# Side-chain edits in a minibinder against an LprI family protein

The target was a protein of the lysozyme inhibitor LprI family from Pseudomonadota, possibly a single domain of it. Its site was mostly helical, with charged and amide side chains interspersed among hydrophobic ones.

Target sequence: MKRLLWLLLMASSSSMALDCNNATTTLDMNECAAQEQQVVEARLNEVYRNVMKHLEGNEDHYPEVRAKLLEGQRAWIKFREADCEAQYILHQDGTMRNLVHIGCMQSHAEQRIKSLQAFIGSD

The starting design was an 88-residue minibinder that met these helices with its strands and loops.

Starting sequence: MRVIDIYVKNEEELERLKEEVKERLRKYLLPESERAFNEFDGKDLFTFPIEAEGRRYLVQMTVFELDDDDDDDDDDGFLVRIRIMPLD

Backbone model:
């Protein structure tokens, strides 16, 4: 009887992989929320770029529309930052403050995407 | 939370800034984030955890396109906002 099958139950050092279906630590929940925010922020910039590109057409009023849209975008960035920082400060004593901030930023971005899409008649 | 705003005038400066930020933060990256960090290809939001002096942070870099074709010397092509959020 010469075969001890040595199952090496060496605990392989598990690198902590992020699993957003089972995020239970505050660190993991914040990272997962930030990843979702990243998708929405990229979509926001894409939509803004597409709208501005559409407004590079030869219509006489398009230059003024672009100027006001740029002014509006700058104001919206400032508004969102202040609004979400207020939410962050409101929750500053809690462990959820970063999730509150990230969610606020994402919700504003989702709403802005819809507003921008109206400039090109999309859904 | 700490926020740093950097205005850059064109895409060449934007890409240079992105690489500088990545290079400065590389030594603080958590091991599990290093592959995604190295594979970043110019996304308009870039989020990664760091550890510095025993504390963990989320670092977000957001890029906004803010070109104004009507201004000669006052064009700010991009706003880059770097946000550092304590995780603790």
């Amino acid at each position: 009887m010469k075969r001890l099958l040595w199952l090496l139950l060496m605990a392989s050092s598990s690198s902590m992989a992020l699993d957003c279906n089972n995020a239970t630590t505050t660190l993991d929940m914040n990272e997962c929320a930030a990843q979702e925010q990243q998708v929405v922020e990229a979509r926001l910039n894409e939509v803004y770029r597409n709208v501005m590109k559409h407004l590079e057409g030869n219509e006489d009023h398009y230059p003024e529309v672009r100027a006001k849209l740029l002014e509006g975008q700058r104001a919206w960035i400032k508004f969102r930052e202040a609004d979400c920082e207020a939410q962050y400060i409101l929750h500053q004593d809690g462990t959820m403050r970063n999730l509150v901030h990230i969610g606020c930023m994402q919700s504003h971005a989702e709403q802005r995407i819809k507003s921008l899409q109206a400039f090109i008649g999309s859904d | 939370m700490r926020v740093i705003d950097i205005y850059v005038k064109n895409e060449e400066e934007l890409e240079r800034l992105k690489e500088e930020v990545k290079e400065r933060l590389r030594k603080y990256l958590l091991p599990e984030s290093e592959r995604a960090f190295n594979e970043f290809d110019g996304k308009d939001l870039f989020t990664f955890p760091i550890e510095a002096e025993g504390r963990r942070y989320l670092v977000q870099m957001t890029v906004f396109e803010l070109d104004d074709d009507d201004d000669d010397d006052d064009d700010d092509g991009f706003l880059v906002r770097i946000r550092i959020m304590p995780l603790d």

All structures and outcomes came from computational prediction, and none was measured. Each mutant was made from the best design so far, called the template, and scoring above it meant a better predicted interface.

## 1. Binder positions 58 and 87

Leu58 to Phe with Leu87 to Tyr scored above the starting design and became the template. Leu58 had only grazed the target, whereas Phe58 rested against target Asn30 and Ile102. Tyr87 kept the contact with target Leu27 but gave up Asn30. The ring at 58 may have filled space that leucine could not, although the two edits were not separated.

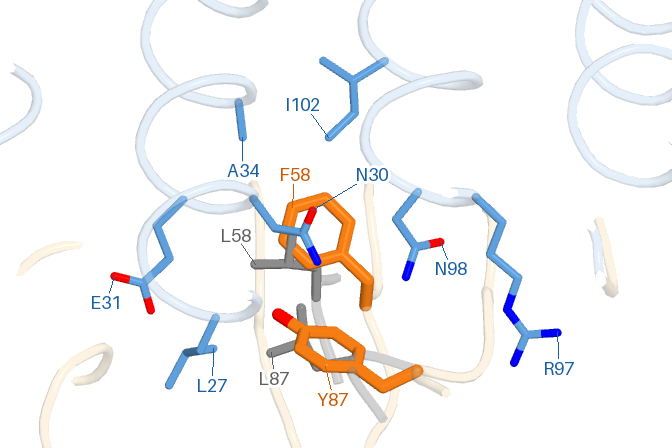
Leu58 to Phe and Leu87 to Tyr near target Leu27, Asn30 and Ile102, with old side chains in gray, new ones in orange and target residues in blue. Only one of the repeated predictions is pictured each time, with dashes for its possible hydrogen bonds; the description keeps to bonds found in a majority of the models.

## 2. Binder positions 43, 45 and 87

The mutant combining Lys43 to Asn, Leu45 to Met and Tyr87 to Leu scored below the template and was dropped. In the template, Lys43 brushed target Gln38, Leu45 lay across target Gln37, Gln38 and Glu41, and Tyr87 touched target Leu27. The mutant could not be placed reliably, so no new contacts were available to explain the decline.

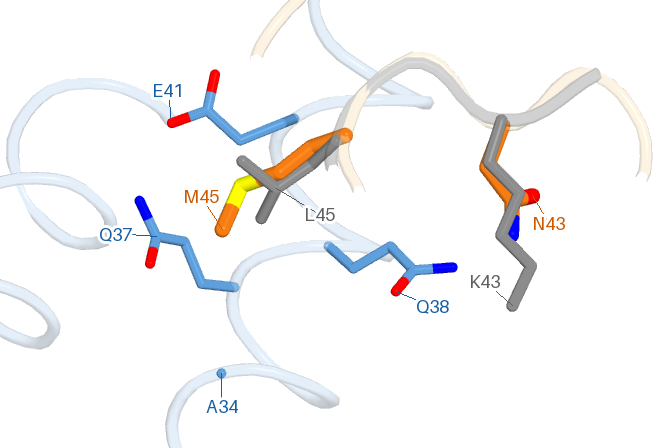
Leu45 to Met and Lys43 to Asn beside target Ala34, Gln37, Gln38 and Glu41.

## 3. Binder position 65

Glu65 to Leu, in the third strand, scored above the template and was carried forward. The glutamate had formed a salt bridge with target Arg49. Leucine instead nestled against target Asn45, Tyr48 and Arg49, with a backbone hydrogen bond to Asn45, while nearby binder Asp67 gained a salt bridge to target Arg66. Covering the aromatic ring and the carbon portions of these polar residues was probably worth more than the original charge pair.

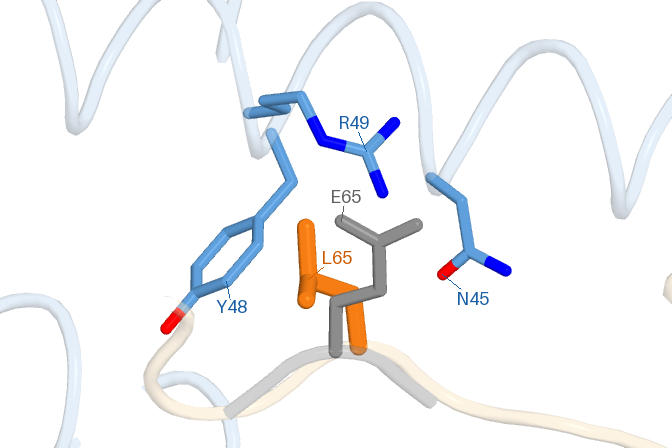
Glu65 to Leu among target Asn45, Tyr48 and Arg49.

## 4. Binder position 86

Pro86 to Asp scored about level with the template, and proline stayed. Both residues, in the fourth strand, made a backbone hydrogen bond to target Arg97, and aspartate added another to target Tyr88. Binder Tyr87 lost its contact with target Thr26. The extra hydrogen bonding brought no evident net benefit.

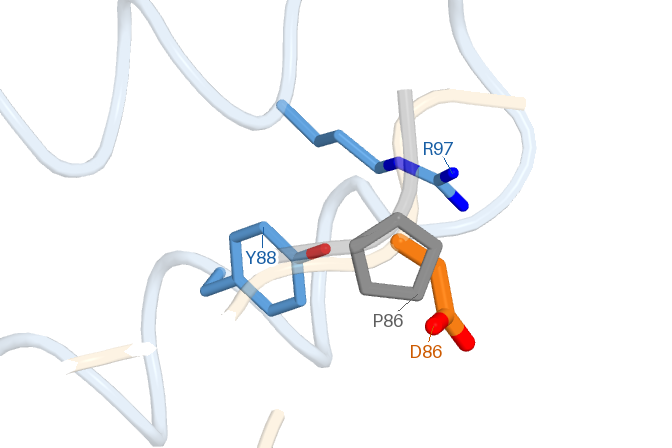
Pro86 to Asp next to target Tyr88 and Arg97.

## 5. Binder positions 66 and 81

With Leu66 to Val and Arg81 to Tyr, the design scored below the template, and neither edit was kept. Leu66, in a loop, had leaned on target Arg74 and made a backbone hydrogen bond to target Tyr48; the shorter valine hardly reached either. Binder Tyr81 lay against target Ile77 and Glu81 but could not reproduce arginine's salt bridge to the latter. Either loss could have accounted for the result.

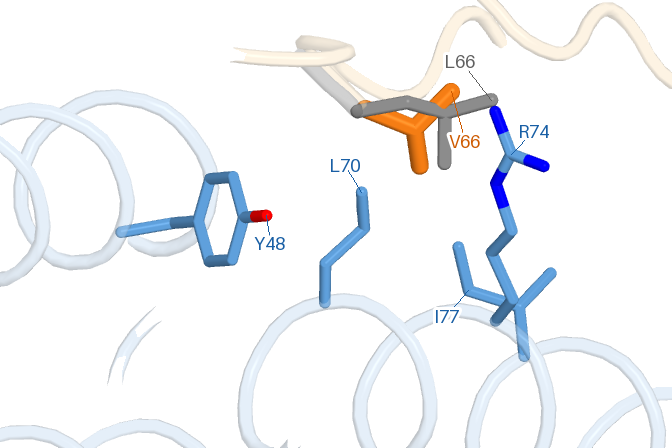
Leu66 to Val with target Tyr48, Leu70, Arg74 and Ile77.

## 6. Binder positions 58 and 66

Phe58 to Leu together with Leu66 to Val scored far below the template and was discarded. No dependable bound arrangement emerged. The edits shrank side chains at separate patches, one at target Asn30 and Ile102 and the other at target Arg74, so they may have loosened both at once.

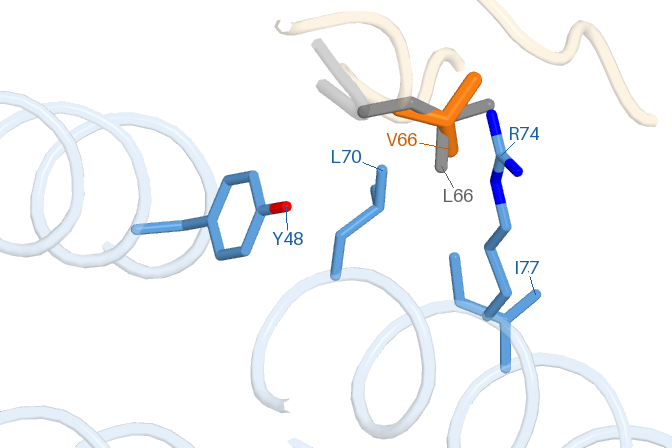
Leu66 to Val near target Tyr48, Leu70, Arg74 and Ile77.

## 7. Binder positions 7, 65 and 79

Tyr7 to Leu, Leu65 to Phe and Leu79 to Tyr jointly scored below the template, which was retained. Phe65 still touched target Arg49 but lost leucine's contacts with target Asn45 and Tyr48, including the backbone hydrogen bond. Tyr79 made fuller contact with target Ile77, and Leu7 lost a marginal approach to target Arg74. A poor fit of the rigid ring at 65 was a plausible cause, though it was not tested alone.

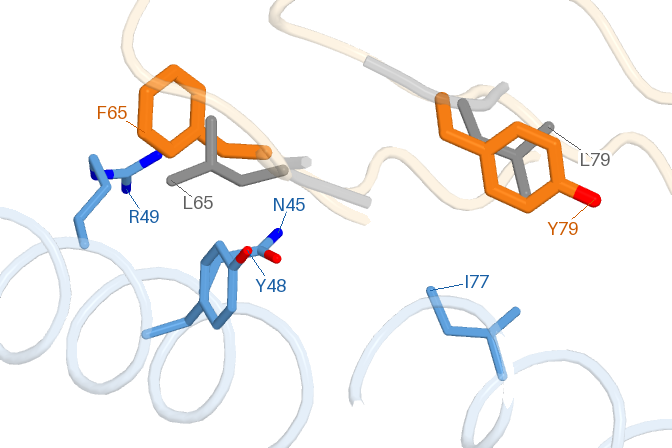
Leu65 to Phe and Leu79 to Tyr with target Asn45, Tyr48, Arg49 and Ile77.

## 8. Binder positions 66 and 81

Pairing Leu66 to Tyr with Arg81 to Tyr gave a mutant that scored below the template and was set aside. Tyr66 stayed against target Arg74, and its backbone hydrogen bond moved there from target Tyr48. As in mutant 5, the salt bridges from binder Arg81 to target Glu81 and from binder Asp67 to target Arg66 disappeared. This suggested that the charge pairs mattered, but position 66 had changed both times.

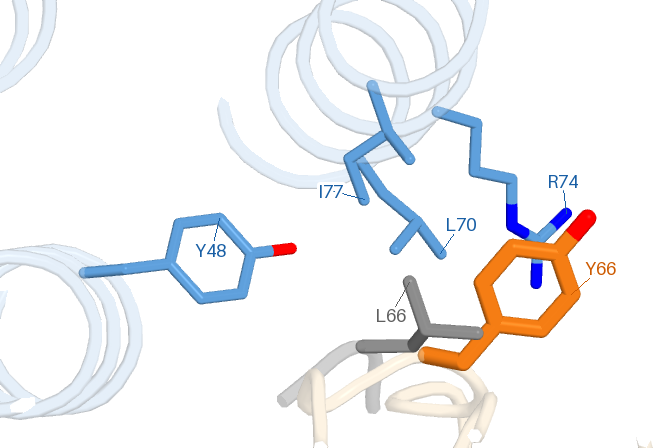
Leu66 to Tyr beside target Tyr48, Leu70, Arg74 and Ile77.

## 9. Binder positions 35, 43 and 66

The combination of Arg35 to Phe, Lys43 to Phe and Leu66 to Val scored far below the template and was not adopted. Arg35 had skimmed target Ser15, Lys43 had rested on target Gln38, and Leu66 on target Arg74. The mutant's placement was too uncertain to show which replacement did the damage.

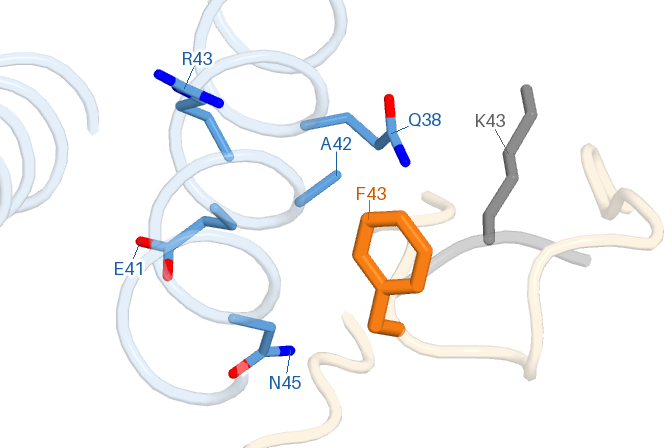
Lys43 to Phe, laid onto the template's pose, near target Gln38, Glu41, Ala42 and Asn45.

## 10. Binder positions 43 and 44

Lys43 to Phe with Asp44 to Leu scored far below the template, leaving it unchanged. This loop had touched target Gln38 and Ala42, with Asp44 hydrogen-bonded to target Asn45. The prediction gave no trustworthy complex for the mutant. Leucine's side chain cannot make that bond, and adjacent hydrophobic residues may have been ill suited to this amide-rich surface.

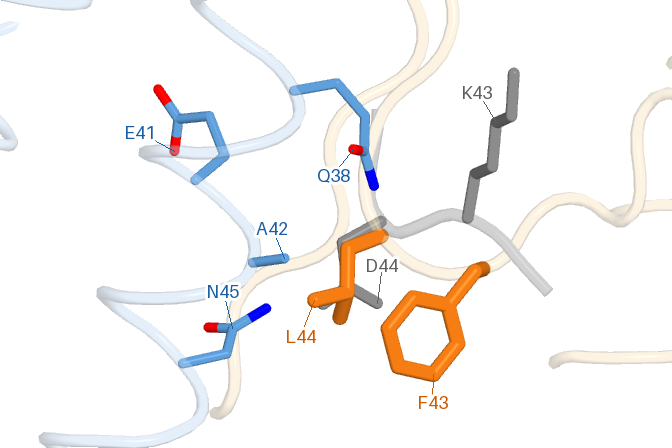
Asp44 to Leu and Lys43 to Phe, laid onto the template's pose, with target Gln38, Glu41, Ala42 and Asn45.

## 11. Binder positions 64, 68 and 87

Phe64 to Tyr, Asp68 to Glu and Tyr87 to Leu together scored far above the template, and all were carried forward. Tyr64 preserved the ring's contacts with target Ile77 and Arg80, reached target Glu81, and added hydrogen bonds to Arg80 and Glu81. Asp68 had paired with target Arg66 while sitting close to the like charge of target Glu56; the longer Glu68 formed a salt bridge with target Arg49 instead. Leu87 retained target Leu27 but surrendered tyrosine's hydrogen bonds. The hydroxyl at 64 and relief of repulsion at 68 were likely contributors, although neither was isolated.

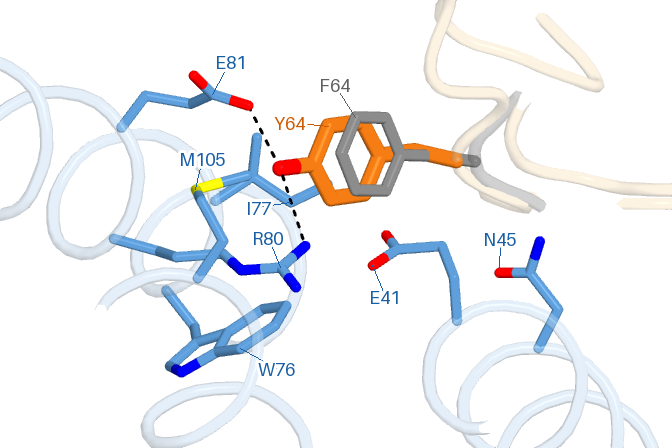
Phe64 to Tyr among target Trp76, Ile77, Arg80 and Glu81.

## 12. Binder position 75

Asp75 to Glu scored about the same as the template and was not retained. The aspartate had no consistent partner, while the longer glutamate reached target Arg74. A salt bridge from this acidic, probably mobile loop may have gained little once the costs of ordering it and displacing water were paid.

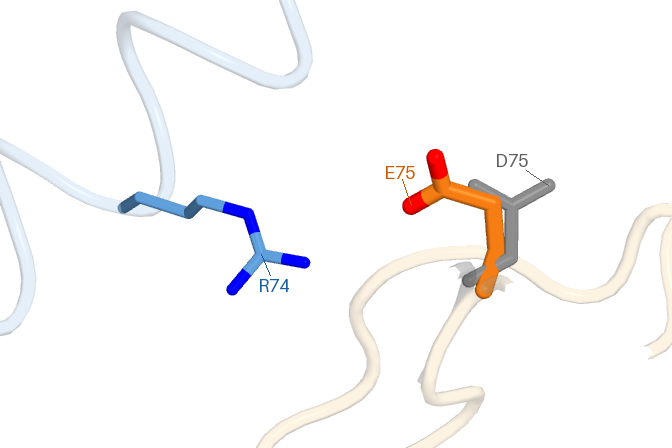
Asp75 to Glu with target Arg74.

## 13. Binder positions 1 and 86

A mutant carrying Met1 to Trp and Pro86 to Val scored far below the template and was rejected. Trp1 kept methionine's contacts with target Tyr88 and His101 and added target Glu85. Val86 held the backbone hydrogen bond to target Arg97 but lost that to target Asn98. Elsewhere, binder Pro49, Tyr64 and Met85 lost packing contacts, suggesting that the bulky indole, the loss of proline's rigidity, or both had disturbed the wider fit.

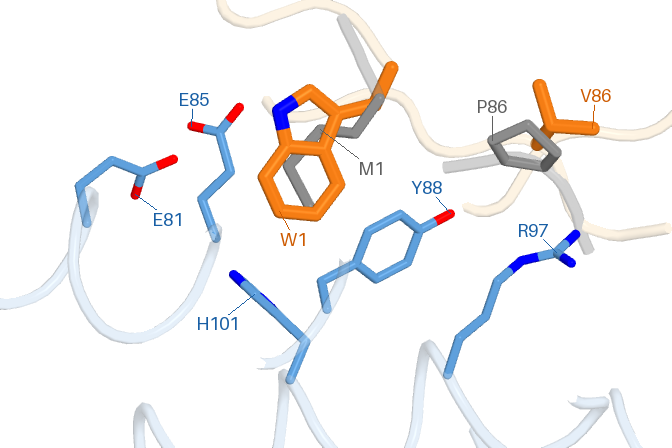
Met1 to Trp and Pro86 to Val near target Glu85, Tyr88, Arg97 and His101.

## 14. Binder positions 45 and 65

Leu45 to Gln plus Leu65 to Tyr scored below the template, so both leucines stayed. The new residues kept the same target neighbors, with Gln45 hydrogen-bonding to target Gln37 in place of a backbone bond to Gln38. These local contacts explained little. Losses farther away, including the packing of binder Tyr64 against target Glu81, hinted at a small shift in fit.

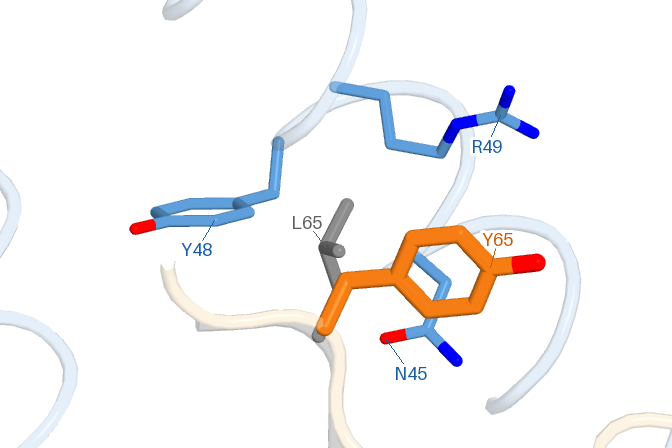
Leu65 to Tyr beside target Asn45, Tyr48 and Arg49.

## 15. Binder positions 43, 67 and 87

After Lys43 to Arg, Asp67 to Ala and Leu87 to Phe, the design scored on a par with the template, which stayed in place. Arg43 and Phe87 touched the same target residues as before, Gln38 and Leu27 respectively. Ala67 lost the salt bridge to target Arg66 and the contact with target Leu70. Those interactions appeared dispensable here, unless the other edits compensated.

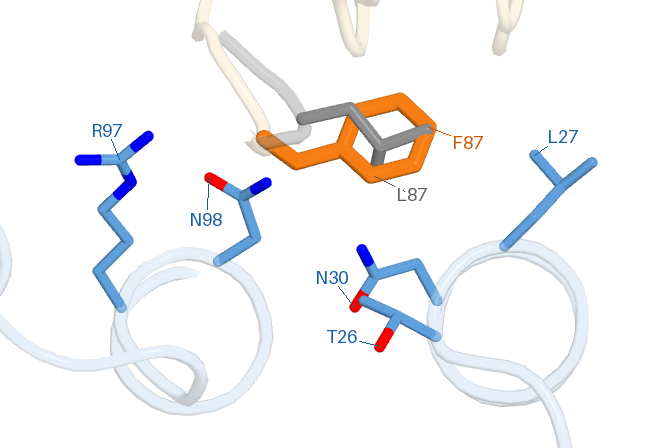
Leu87 to Phe near target Thr26, Leu27 and Asn30.

## 16. Binder positions 39 and 62

Glu39 to Gly with Thr62 to Ile scored above the template and replaced it. Position 39, in the second helix, had no stable target contact before or after. In the third strand, Thr62 had scarcely reached target Glu41, whereas isoleucine settled against it. Better coverage of the glutamate's carbon chain was a reasonable explanation, though an indirect effect of glycine could not be excluded.

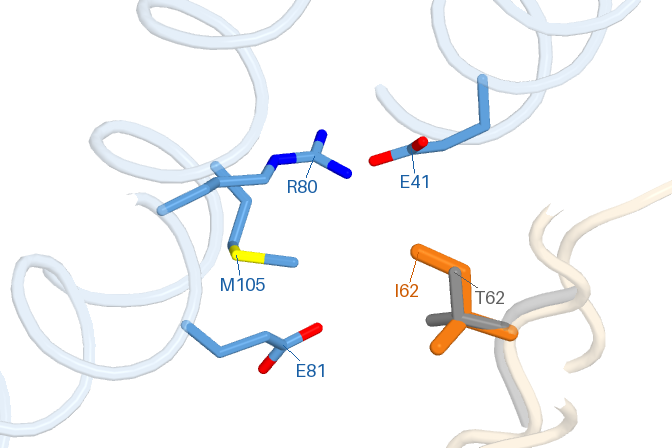
Thr62 to Ile with target Glu41, Arg80, Glu81 and Met105.

## 17. Binder position 40

Phe40 to Val scored roughly even with the template and was not taken up. The loop residue's contact moved from target Gln35 to Gln38. Binder Phe37 gained a contact with target Glu31, while binder Arg35 lost its salt bridge to that residue. This region seemed to accept alternative arrangements of similar value.

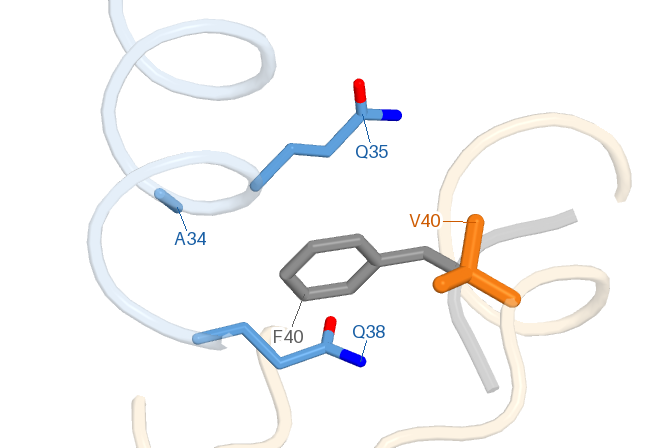
Phe40 to Val beside target Ala34, Gln35 and Gln38.

## 18. Binder position 45

On its own, Leu45 to Met scored below the template, and leucine was kept. Methionine reached target Ala34 and made a backbone hydrogen bond to target Gln38, but it left target Glu41, as did binder Ile62. Branched leucine may have supported the packing around Glu41 better than the more flexible methionine.

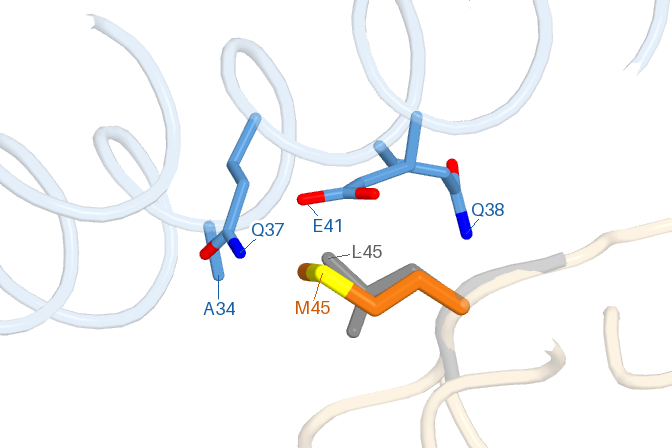
Leu45 to Met with target Ala34, Gln37, Gln38 and Glu41.

## 19. Binder positions 45 and 75

Leu45 to Met combined with Asp75 to Glu scored below the template, and neither was adopted. Glu75 again paired with target Arg74. Met45 kept target Glu41 this time, yet binder Ile62 still lost it. Read with mutants 12 and 18, this pointed to methionine as the likely liability, perhaps through its effect on neighboring packing.

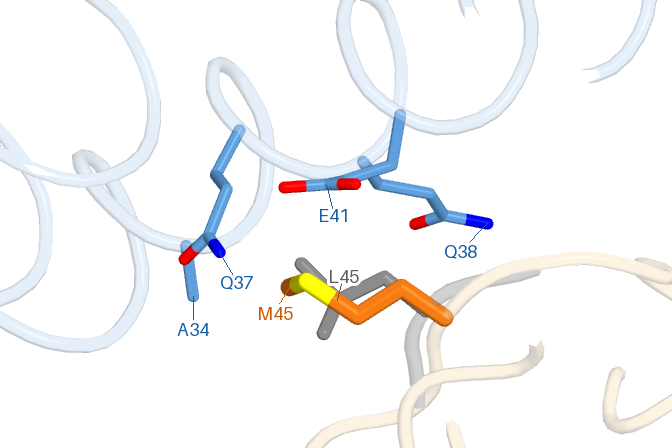
Leu45 to Met near target Ala34, Gln37, Gln38 and Glu41.

## Final design

Mutant 16 was the best overall and scored far above the starting design, with a confidently predicted interface. It carried Glu39 to Gly, Leu58 to Phe, Thr62 to Ile, Phe64 to Tyr, Glu65 to Leu and Asp68 to Glu; position 87 had returned to leucine.

Final sequence: MRVIDIYVKNEEELERLKEEVKERLRKYLLPESERAFNGFDGKDLFTFPIEAEGRRYFVQMIVYLLDEDDDDDDDDGFLVRIRIMPLD

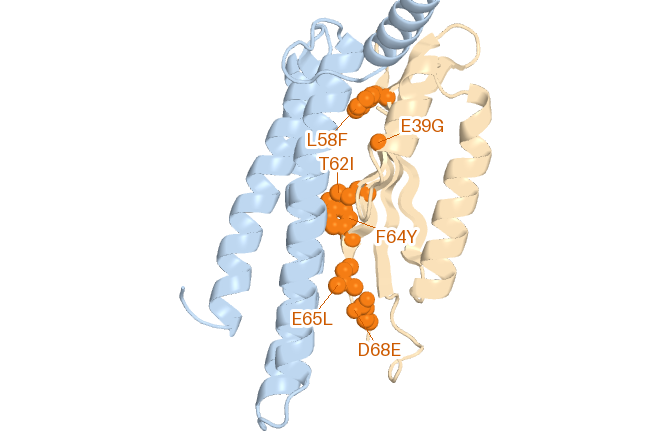
The whole final complex, with the target in pale blue, the binder in pale orange and side chains that differ from the start as orange spheres.

## What the predictions favored

The predictions favored a binder whose strands laid hydrophobic side chains over the target's helices, even where the target residues were polar. The firmest evidence, from single edits, supported binder Leu65 against target Asn45, Tyr48 and Arg49, and binder Leu45 against target Gln37, Gln38 and Glu41. Combined edits supported an aromatic ring at binder position 58 near target Asn30, a branched hydrophobic residue at 62 on target Glu41, a tyrosine at 64 bonding to target Arg80 and Glu81, and a glutamate at 68 reaching target Arg49.

Grouped edits also argued for preserving the binder's Leu66, its Arg81 opposite target Glu81, polar residues at 43 and 44, and Met1 with Pro86. Binder positions 40, 75 and 87 appeared more tolerant. The changes to avoid were methionine at binder position 45 and, less certainly, glutamine at 45, aromatic rings at 1, 43, 65 or 81, and valine or tyrosine at 66. An added hydrogen bond or loop salt bridge was not enough by itself, and the predictions generally favored side chains that fitted their patch while leaving the packing of the binder's strands intact.